Editing a helical minibinder against an ArsR-type protein

The binder covers a largely helical surface of an HTH arsR-type domain-containing protein from a Poribacteria bacterium, where hydrophobic side chains lie alongside arginines and other polar residues.

Target sequence: MVLFLILCREECCVCELEAITGWEQSRISHQLRLLRLSGLVESRREGKYVIYFVPERIKEDELFRAIYHRAELPSEIVDKIRFVKSLRMRESGETEASRGAMANG

Starting binder, 75 residues: SSESEEILEMLDEMLKVFLKNYKEMQDFKKELAKVDPGSEKAKKLRKSIKKLYEILLEQAEEMAEEFERWAEVNQ

In silico complex, binder last:
Amino acid sequence: MVLFLILCREECCVCELEAITGWEQSRISHQLRLLRLSGLVESRREGKYVIYFVPERIKEDELFRAIYHRAELPSEIVDKIRFVKSLRMRESGETEASRGAMANG
Amino acid sequence: SSESEEILEMLDEMLKVFLKNYKEMQDFKKELAKVDPGSEKAKKLRKSIKKLYEILLEQAEEMAEEFERWAEVNQ
């Protein structure tokens, strides 16, 4: 469920999901497999990366909209999503408090 | 932490059950599209779909509540 809500906000590869959640890759890969088999998450290849995303048909489904409108991500995770997106699009190297949760492991 | 991991595992199991019911509802919707809308079979299918949708909404609320608990532990 956490990964589903993250991917509703921003498409990610596994390394980005690791950075956002601080989880081990094996847990992330397992949950991505469950989400893909259920049809909630799809993937595409971009060069050497596999990019995971929630299709618009799932986000527009009234049942799933009820879930993700009510289930709010913690602000720390939201901040990490923004940071990962910024690194992909802008210069890296800014020190942000958002990295503290990723160092837990 | 241990509490955070336990809540995440519960959320994963709740999601599996939810998705099983969601798939069943989608299968009934597909069957409904193949029958005469005025038929007795169509009436039974619509009733089953409505019942499953109500169950899915309740499960979605339960998952959202459990997610809020996870979010509090991970503040």

All structures and outcomes here are computed, not measured. Each variant is compared with the reference, the best design so far, and its edits are dropped unless it becomes the new reference. Residues belong to the binder unless marked as the target's.

Problem. On helix 1, Leu8 rests against target Trp23 and Arg27, and Glu9 grazes that arginine. In the model, does L8Q/E9K tighten or loosen the complex?

Solution. Neither; predicted binding is about the same. Gln8 stays against target Trp23 and hydrogen-bonds to target Arg27, while Lys9 finds no steady partner. This spot seems to tolerate a polar replacement for leucine.

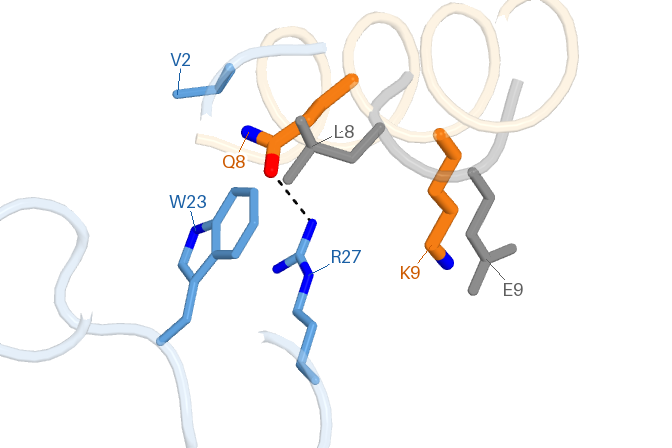
L8Q/E9K beside target Val2, Trp23 and Arg27, with old side chains gray, new ones orange and target residues blue. The close-ups each come from a single predicted structure, whose polar contacts are dashed; only those that persist from model to model count as bonds in the text.

Problem. On helix 2, Leu57 contacts target Leu63, and Ala71 meets target Pro74. Would L57E/A71L help or hurt the interaction?

Solution. Hurt, by prediction. Leu71 keeps the proline contact, but Glu57 hardly reaches target Leu63. Trading a hydrophobic contact for a charge may be the cost.

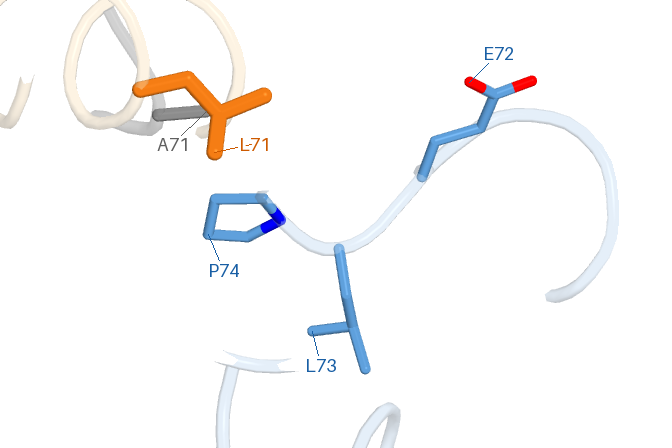
A71L beside target Glu72, Leu73 and Pro74.

Problem. Leu8 touches target Trp23 and Arg27, while Phe18, also on helix 1, nestles against target Leu63, Phe64 and Ile67. How would you summarise the binding consequence of L8H/F18Y?

Solution. Reduced binding is predicted. His8 contacts target Val2 and Trp23 and hydrogen-bonds to target Arg27. Tyr18 hydrogen-bonds to the backbone of target Leu63 and keeps its other two partners. The new bonds may not repay the cost of taking polar groups out of water.

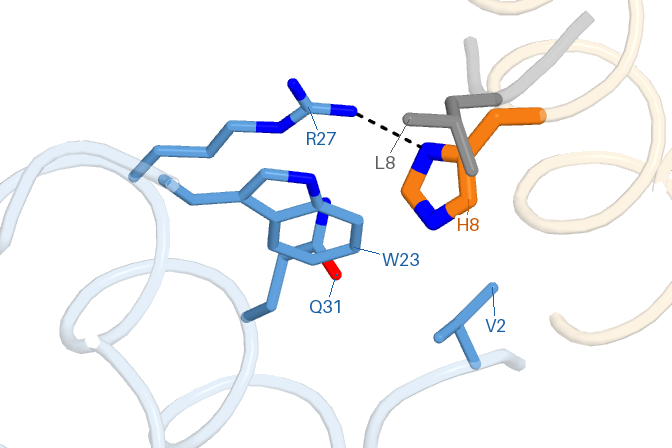
L8H beside target Val2, Trp23, Arg27 and Gln31.

Problem. Phe18 lies on target Leu63, Phe64 and Ile67, and Leu19 on target Ser38 and Leu40. Would F18N/L19G be preferred over the reference?

Solution. No, the reference is predicted to bind far better. The variant cannot be placed reliably, so its contacts are unknown. Both edits remove hydrophobic bulk, and glycine may also destabilise the helix.

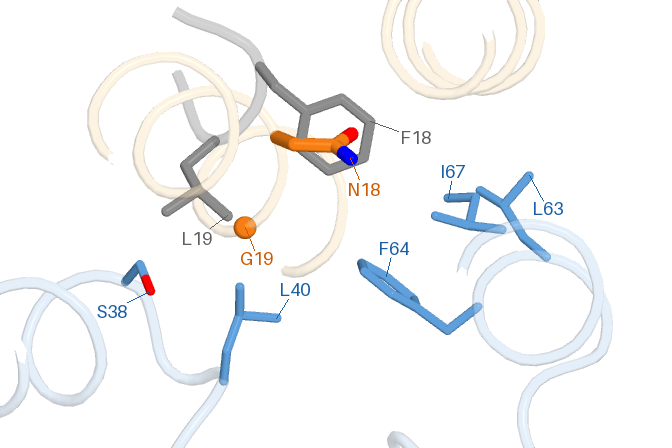
F18N/L19G with target Ser38, Leu40, Leu63, Phe64 and Ile67.

Problem. Asp12 on helix 1 forms a salt bridge with target Arg27 and a hydrogen bond with target Gln31; Leu56 on helix 2 touches target Leu63. Would D12S/L56F hurt the binder's grip?

Solution. Yes, it is expected to weaken binding, although the pose is uncertain. Serine cannot form the salt bridge, a plausible cause, but the bulkier Phe56 could also contribute.

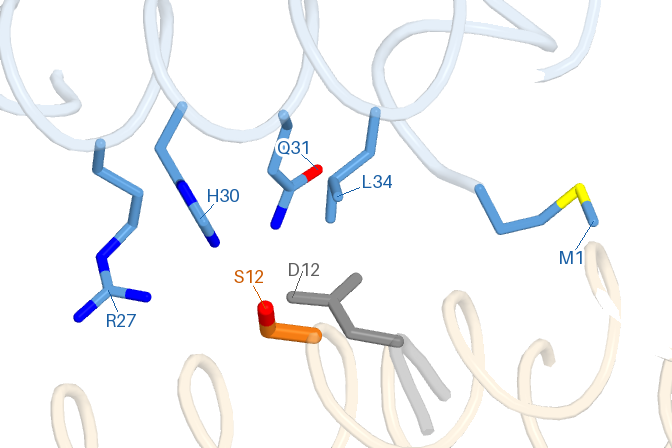
D12S with target Met1, Arg27, His30, Gln31 and Leu34.

Problem. Leu19 sits against target Ser38 and Leu40, and Leu57 against target Leu63. Does L19F/L57H bring about stronger binding?

Solution. No; modelled binding roughly matches the reference. Phe19 adds target Gly39, and Leu11, Asp12 and Leu15 gain contacts. However, His57 only brushes target Leu63, Phe18 loses that residue, and Leu8 leaves both its partners. The gains and losses may cancel.

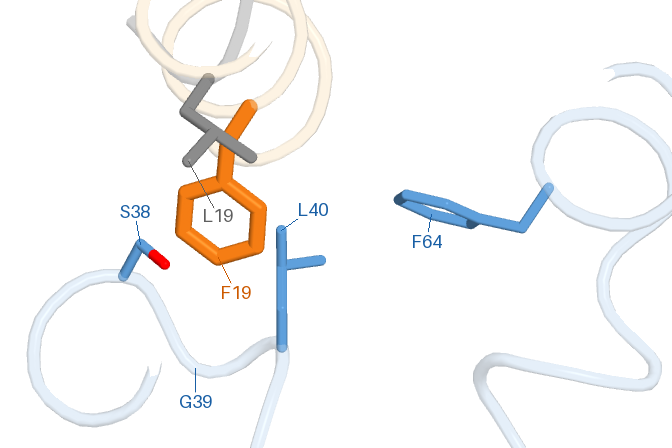
L19F beside target Ser38, Gly39, Leu40 and Phe64.

Problem. Phe18 covers target Leu63, Phe64 and Ile67, while Glu65 on helix 2 forms a salt bridge with target Arg70. Does F18W/E65S tighten or loosen the modelled complex?

Solution. Neither; predicted binding is essentially unchanged. Trp18 keeps the same partners, Ser65 gives up the bridge, and Leu8 slips off target Arg27. The hydrophobic patch seems to accept a larger ring, and this bridge may be dispensable.

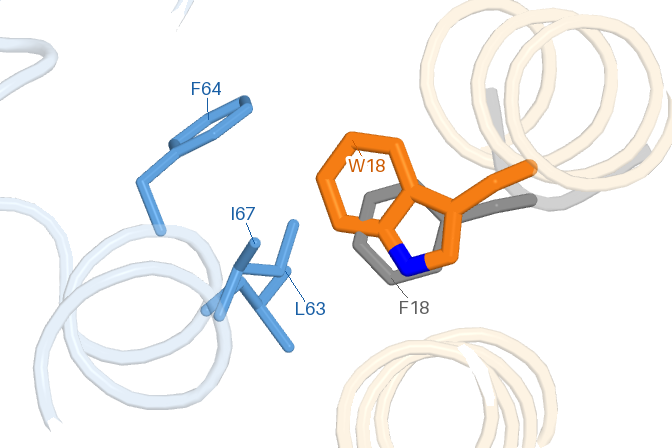
F18W beside target Leu63, Phe64 and Ile67.

Problem. Lys16 on helix 1 leans on target Leu34, and Ala71 on target Pro74. Would K16E/A71V help or hurt the interaction?

Solution. Neither, really, in the model. Glu16 only skims the leucine, and Val71 retains the proline contact, suggesting that neither original side chain is essential.

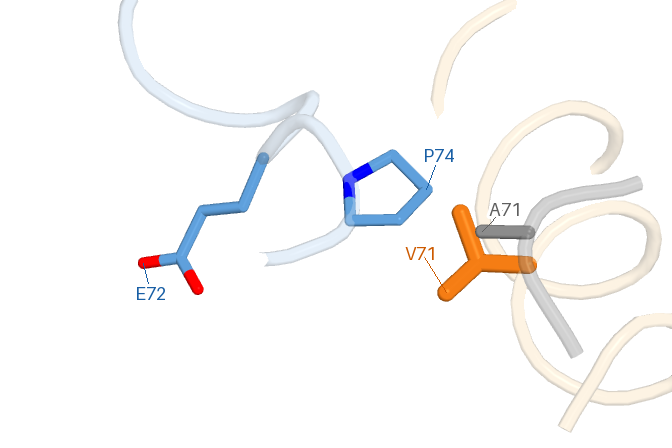
A71V beside target Glu72 and Pro74.

Problem. Leu15 on helix 1 lightly touches target Met1 and Leu35, and Met63 on helix 2 lies against target Met1. What is the binding consequence of L15K/M63L?

Solution. Predicted binding is reduced, with no dependable pose to explain it. A lysine charge among hydrophobic neighbours is one possible cause.

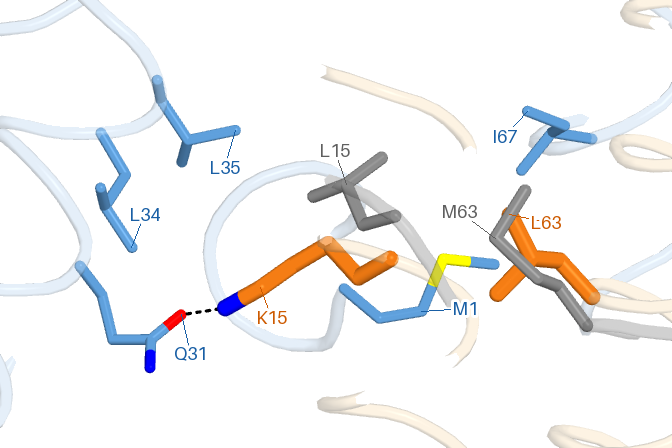
L15K/M63L with target Met1, Gln31, Leu34, Leu35 and Ile67.

Problem. Leu19 contacts target Ser38 and Leu40, and Ala64 on helix 2 contacts target Arg70. Would L19T/A64F be preferred over the reference?

Solution. Yes, it is predicted to bind far better and becomes the reference. The pose shifts: Phe64 reaches target Leu5, Ala71, Glu72 and Leu73, and Thr19 meets target Leu34 and Ser38. Leu15 settles onto target Gln31 and Leu34, while Phe18 and Phe67 shed some contacts. The new ring probably fills space that alanine left empty, though the smaller Thr19 may also help the binder reseat.

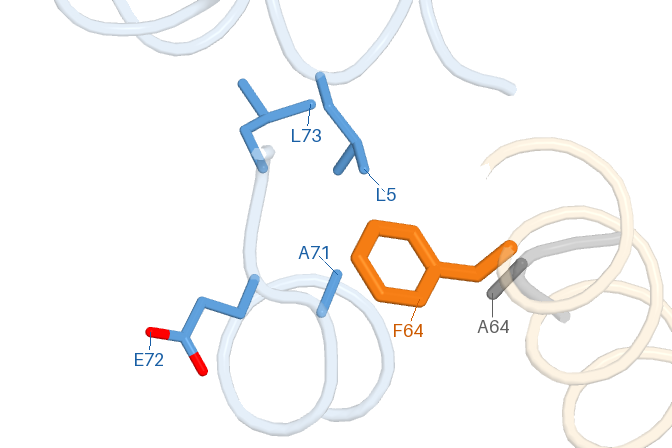
A64F beside target Leu5, Ala71, Glu72 and Leu73, with the old binder laid onto the new pose.

Problem. Thr19 now touches target Leu34 and Ser38, and Phe67 on helix 2 touches target Val2, Trp23, Pro74 and Ile77. Would T19I/F67Y hurt the binder's grip?

Solution. Yes, modelled binding weakens. Both residues keep the same partners, so the contacts do not explain the result. Tyrosine's hydroxyl may be poorly suited to these nonpolar surroundings.

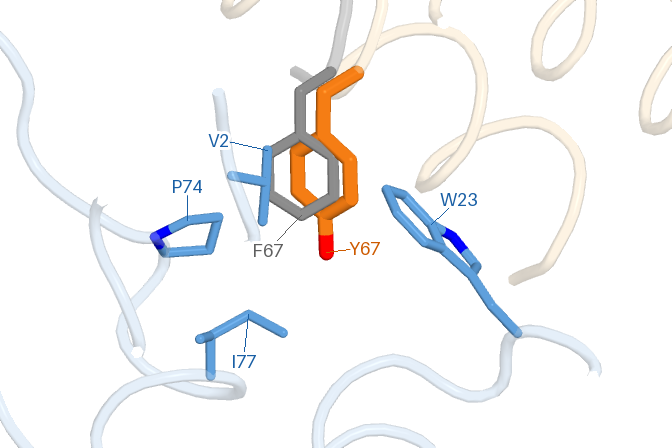
F67Y beside target Val2, Trp23, Pro74 and Ile77.

Problem. On helix 1, Glu9 grazes target Arg27 and Lys23 rests on target Ser38. Does E9D/K23M bring about stronger binding?

Solution. Yes, stronger binding is predicted, and this becomes the reference. Asp9 forms a salt bridge with target Arg27, which also gains a backbone hydrogen bond with Leu8. Met23 keeps the serine contact. The shorter acid may hold the arginine better, although the two edits are not tested separately.

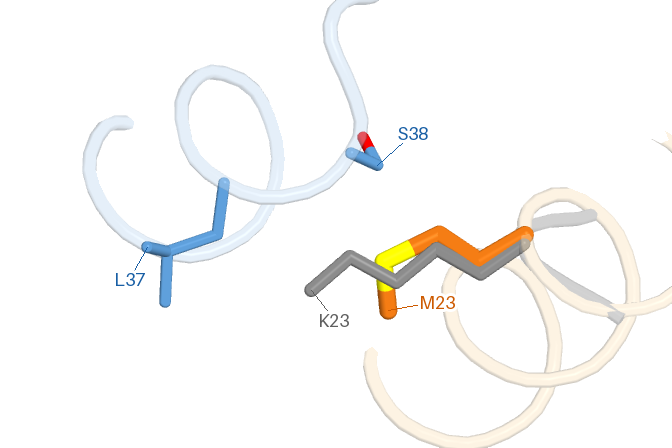
K23M beside target Leu37 and Ser38.

Problem. Leu8 contacts target Trp23 and Arg27, while Met25, further along helix 1, just reaches target Leu63. Does L8K/M25F tighten or loosen the modelled complex?

Solution. Neither; computed binding stays about level. Lys8 keeps the old contacts and adds a salt bridge to target Glu24, perhaps offset by repulsion from nearby target Arg27. Phe25 remains marginal.

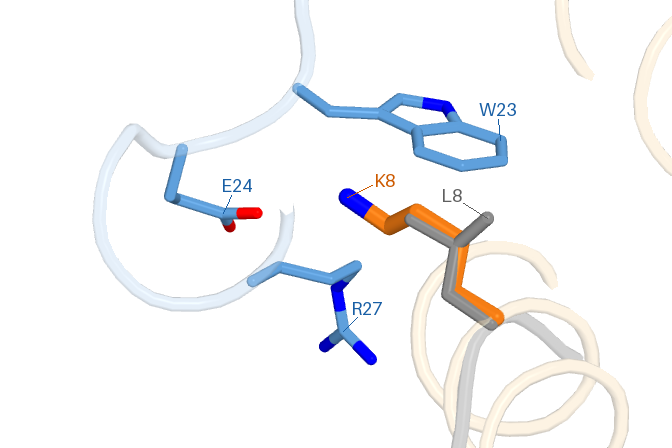
L8K beside target Trp23, Glu24 and Arg27.

Problem. Phe18 now sits against target Met1, Phe64 and Ile67, and Leu57 against target Leu63 and Ala66. Would F18V/L57V help or hurt the interaction?

Solution. Hurt, and by a large predicted margin. Val18 has no lasting target contact, and Val57 scarcely meets target Leu63. Valine is probably too short to reach this hydrophobic patch.

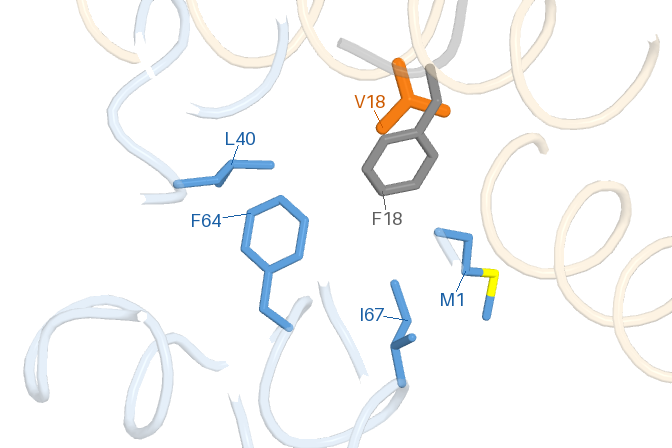
F18V with target Met1, Leu40, Phe64 and Ile67.

Problem. Leu15 lies against target Gln31, Leu34 and Leu35, and Ala60 on helix 2 against target Ile67. How would you sum up the effect of L15F/A60V on binding?

Solution. Binding is reduced in the model. Phe15 contacts target Met1, Leu35 and Leu40, and Val60 keeps its partner. Despite some added packing elsewhere, target Arg27 loses its salt bridge with Glu5, backbone hydrogen bond with Leu8 and packing with Asp12. The extra bulk may nudge helix 1 out of place.

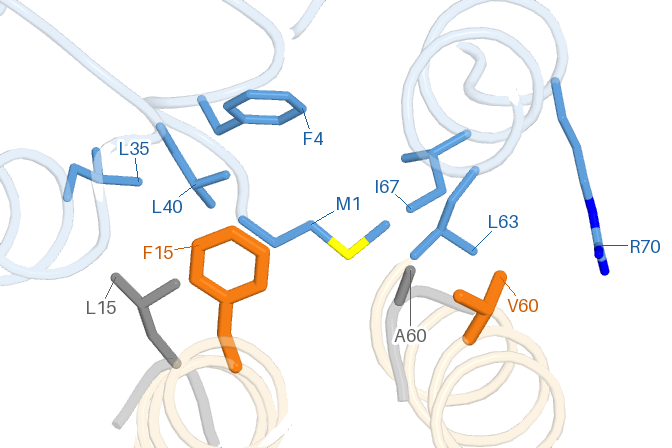
L15F/A60V with target Met1, Phe4, Leu35, Leu40, Leu63, Ile67 and Arg70.

Problem. Leu8 touches target Trp23 and Arg27, and binder Phe64 sits among target Met1, Leu5, Ile67 and Ala71. Would L8F/F64Y be preferred over the reference?

Solution. No, the reference is expected to bind far better. Tyr64 retains only target Leu5 and Ala71, and Phe8 keeps its packing but loses the backbone hydrogen bond to target Arg27. A hydroxyl in a hydrophobic pocket is a likely penalty, though a ring at position 8 may share the blame.

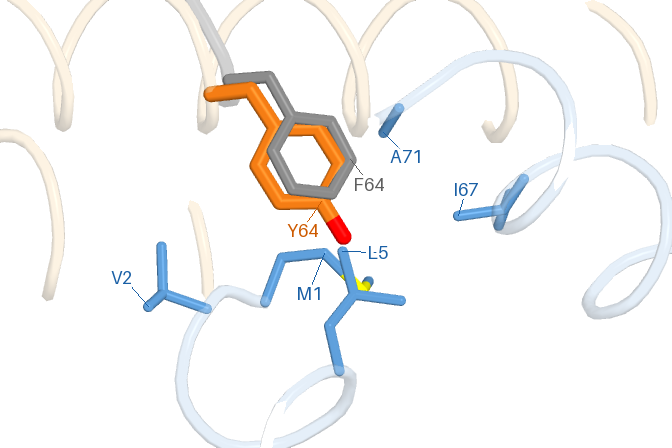
F64Y beside target Met1, Val2, Leu5, Ile67 and Ala71.

Problem. Met63 contacts target Met1, and Phe67 contacts target Val2, Trp23, Pro74 and Ile77. Would M63Q/F67I hurt the binder's grip?

Solution. No, it is predicted to improve it, and this becomes the reference. Gln63 stays on target Met1, while Ile67 meets target Met1, Val2 and Pro74. Glu61 and Phe64 gain contact with target Arg70, and Trp70 with target Ile77. A smaller residue at position 67 may let helix 2 settle closer, though Gln63 could contribute too.

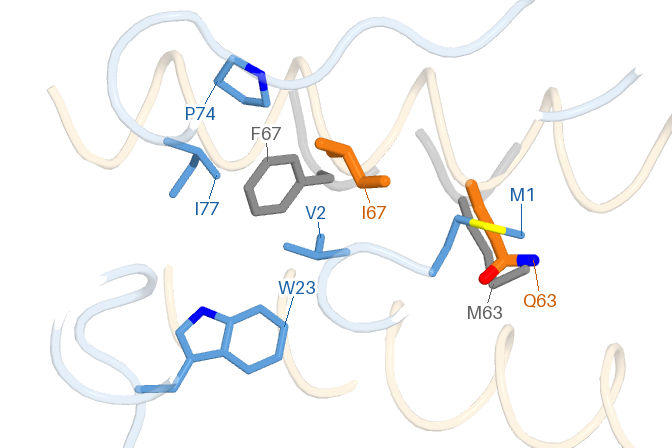
M63Q/F67I beside target Met1, Val2, Trp23, Pro74 and Ile77.

Problem. Asp12 pairs with target Arg27 and hydrogen-bonds to target Gln31, and Leu57 touches target Leu63. Does D12E/L57I bring about stronger binding?

Solution. No; predicted binding about equals that of the reference. Glu12 keeps the salt bridge and moves its hydrogen bond to target His30, while Ile57 keeps the leucine contact. Preserving charge and hydrophobic reach seems sufficient.

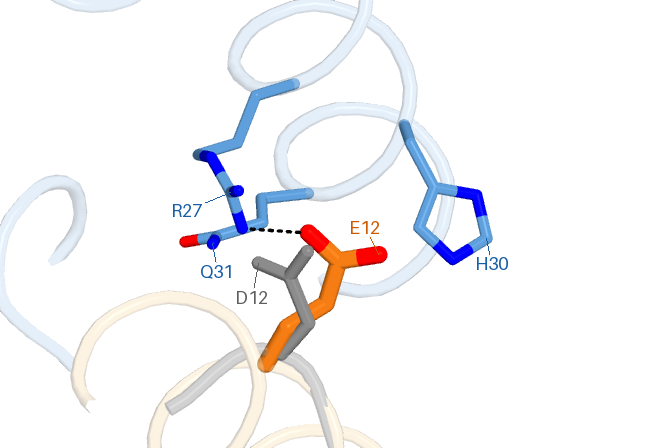
D12E beside target Arg27, His30 and Gln31.

Problem. On helix 1, Ile7 has no steady target partner, while Tyr22 lies on target Leu40, Leu63 and Phe64. Does I7L/Y22V tighten or loosen the modelled complex?

Solution. Neither; the prediction hardly moves. Leu7 remains unengaged, and Val22 exchanges target Leu63 for target Ser38. Met25 takes over that leucine and Lys29 forms a salt bridge with target Asp61, possibly compensating for the lost ring.

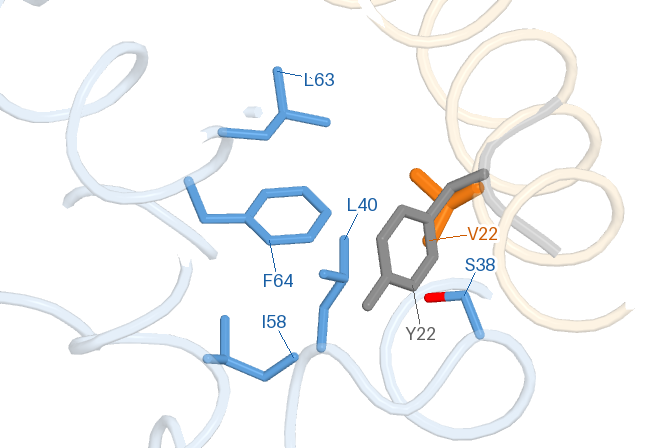
Y22V beside target Ser38, Leu40, Ile58, Leu63 and Phe64.

The best design overall carries E9D/L19T/K23M/M63Q/A64F/F67I. It is predicted to bind far better than the start, and its interface is modelled with confidence.

Final sequence: SSESEEILDMLDEMLKVFTKNYMEMQDFKKELAKVDPGSEKAKKLRKSIKKLYEILLEQAEEQFEEIERWAEVNQ

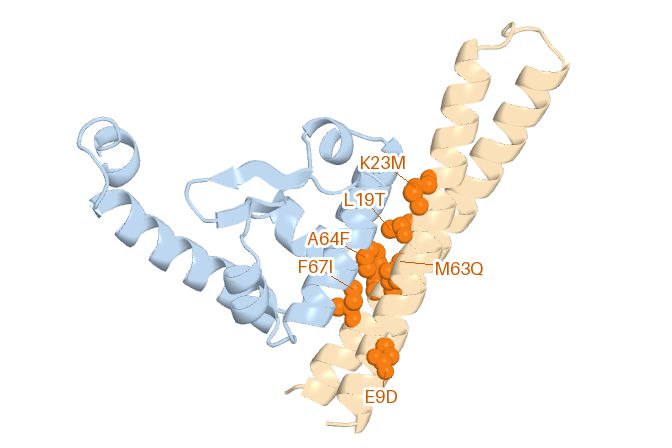
The final complex, with the target pale blue, the binder pale orange and the side chains that differ from the start as orange spheres.

The predictions favor a binder with aromatic rings at positions 18 and 64: phenylalanine, or perhaps tryptophan, at 18 against target Phe64 and Ile67, and phenylalanine at 64 against target Met1, Leu5 and Ala71. Around these, they favor modest side chains: Leu15, Thr19, Ala60 and Ile67, with leucine or isoleucine at 57. Met23 and Gln63 belong to successful pairs, though their own contributions are unknown. Target Arg27 appears best served by acids at binder positions 5, 9 and 12.

Because edits come in pairs, the warnings are inferences. The predictions favor avoiding small residues at 18, tyrosine at 18, 64 or 67, glycine at 19, lysine at 15, glutamate at 57, added bulk at 15 and 60 together, and loss of the acid at 12.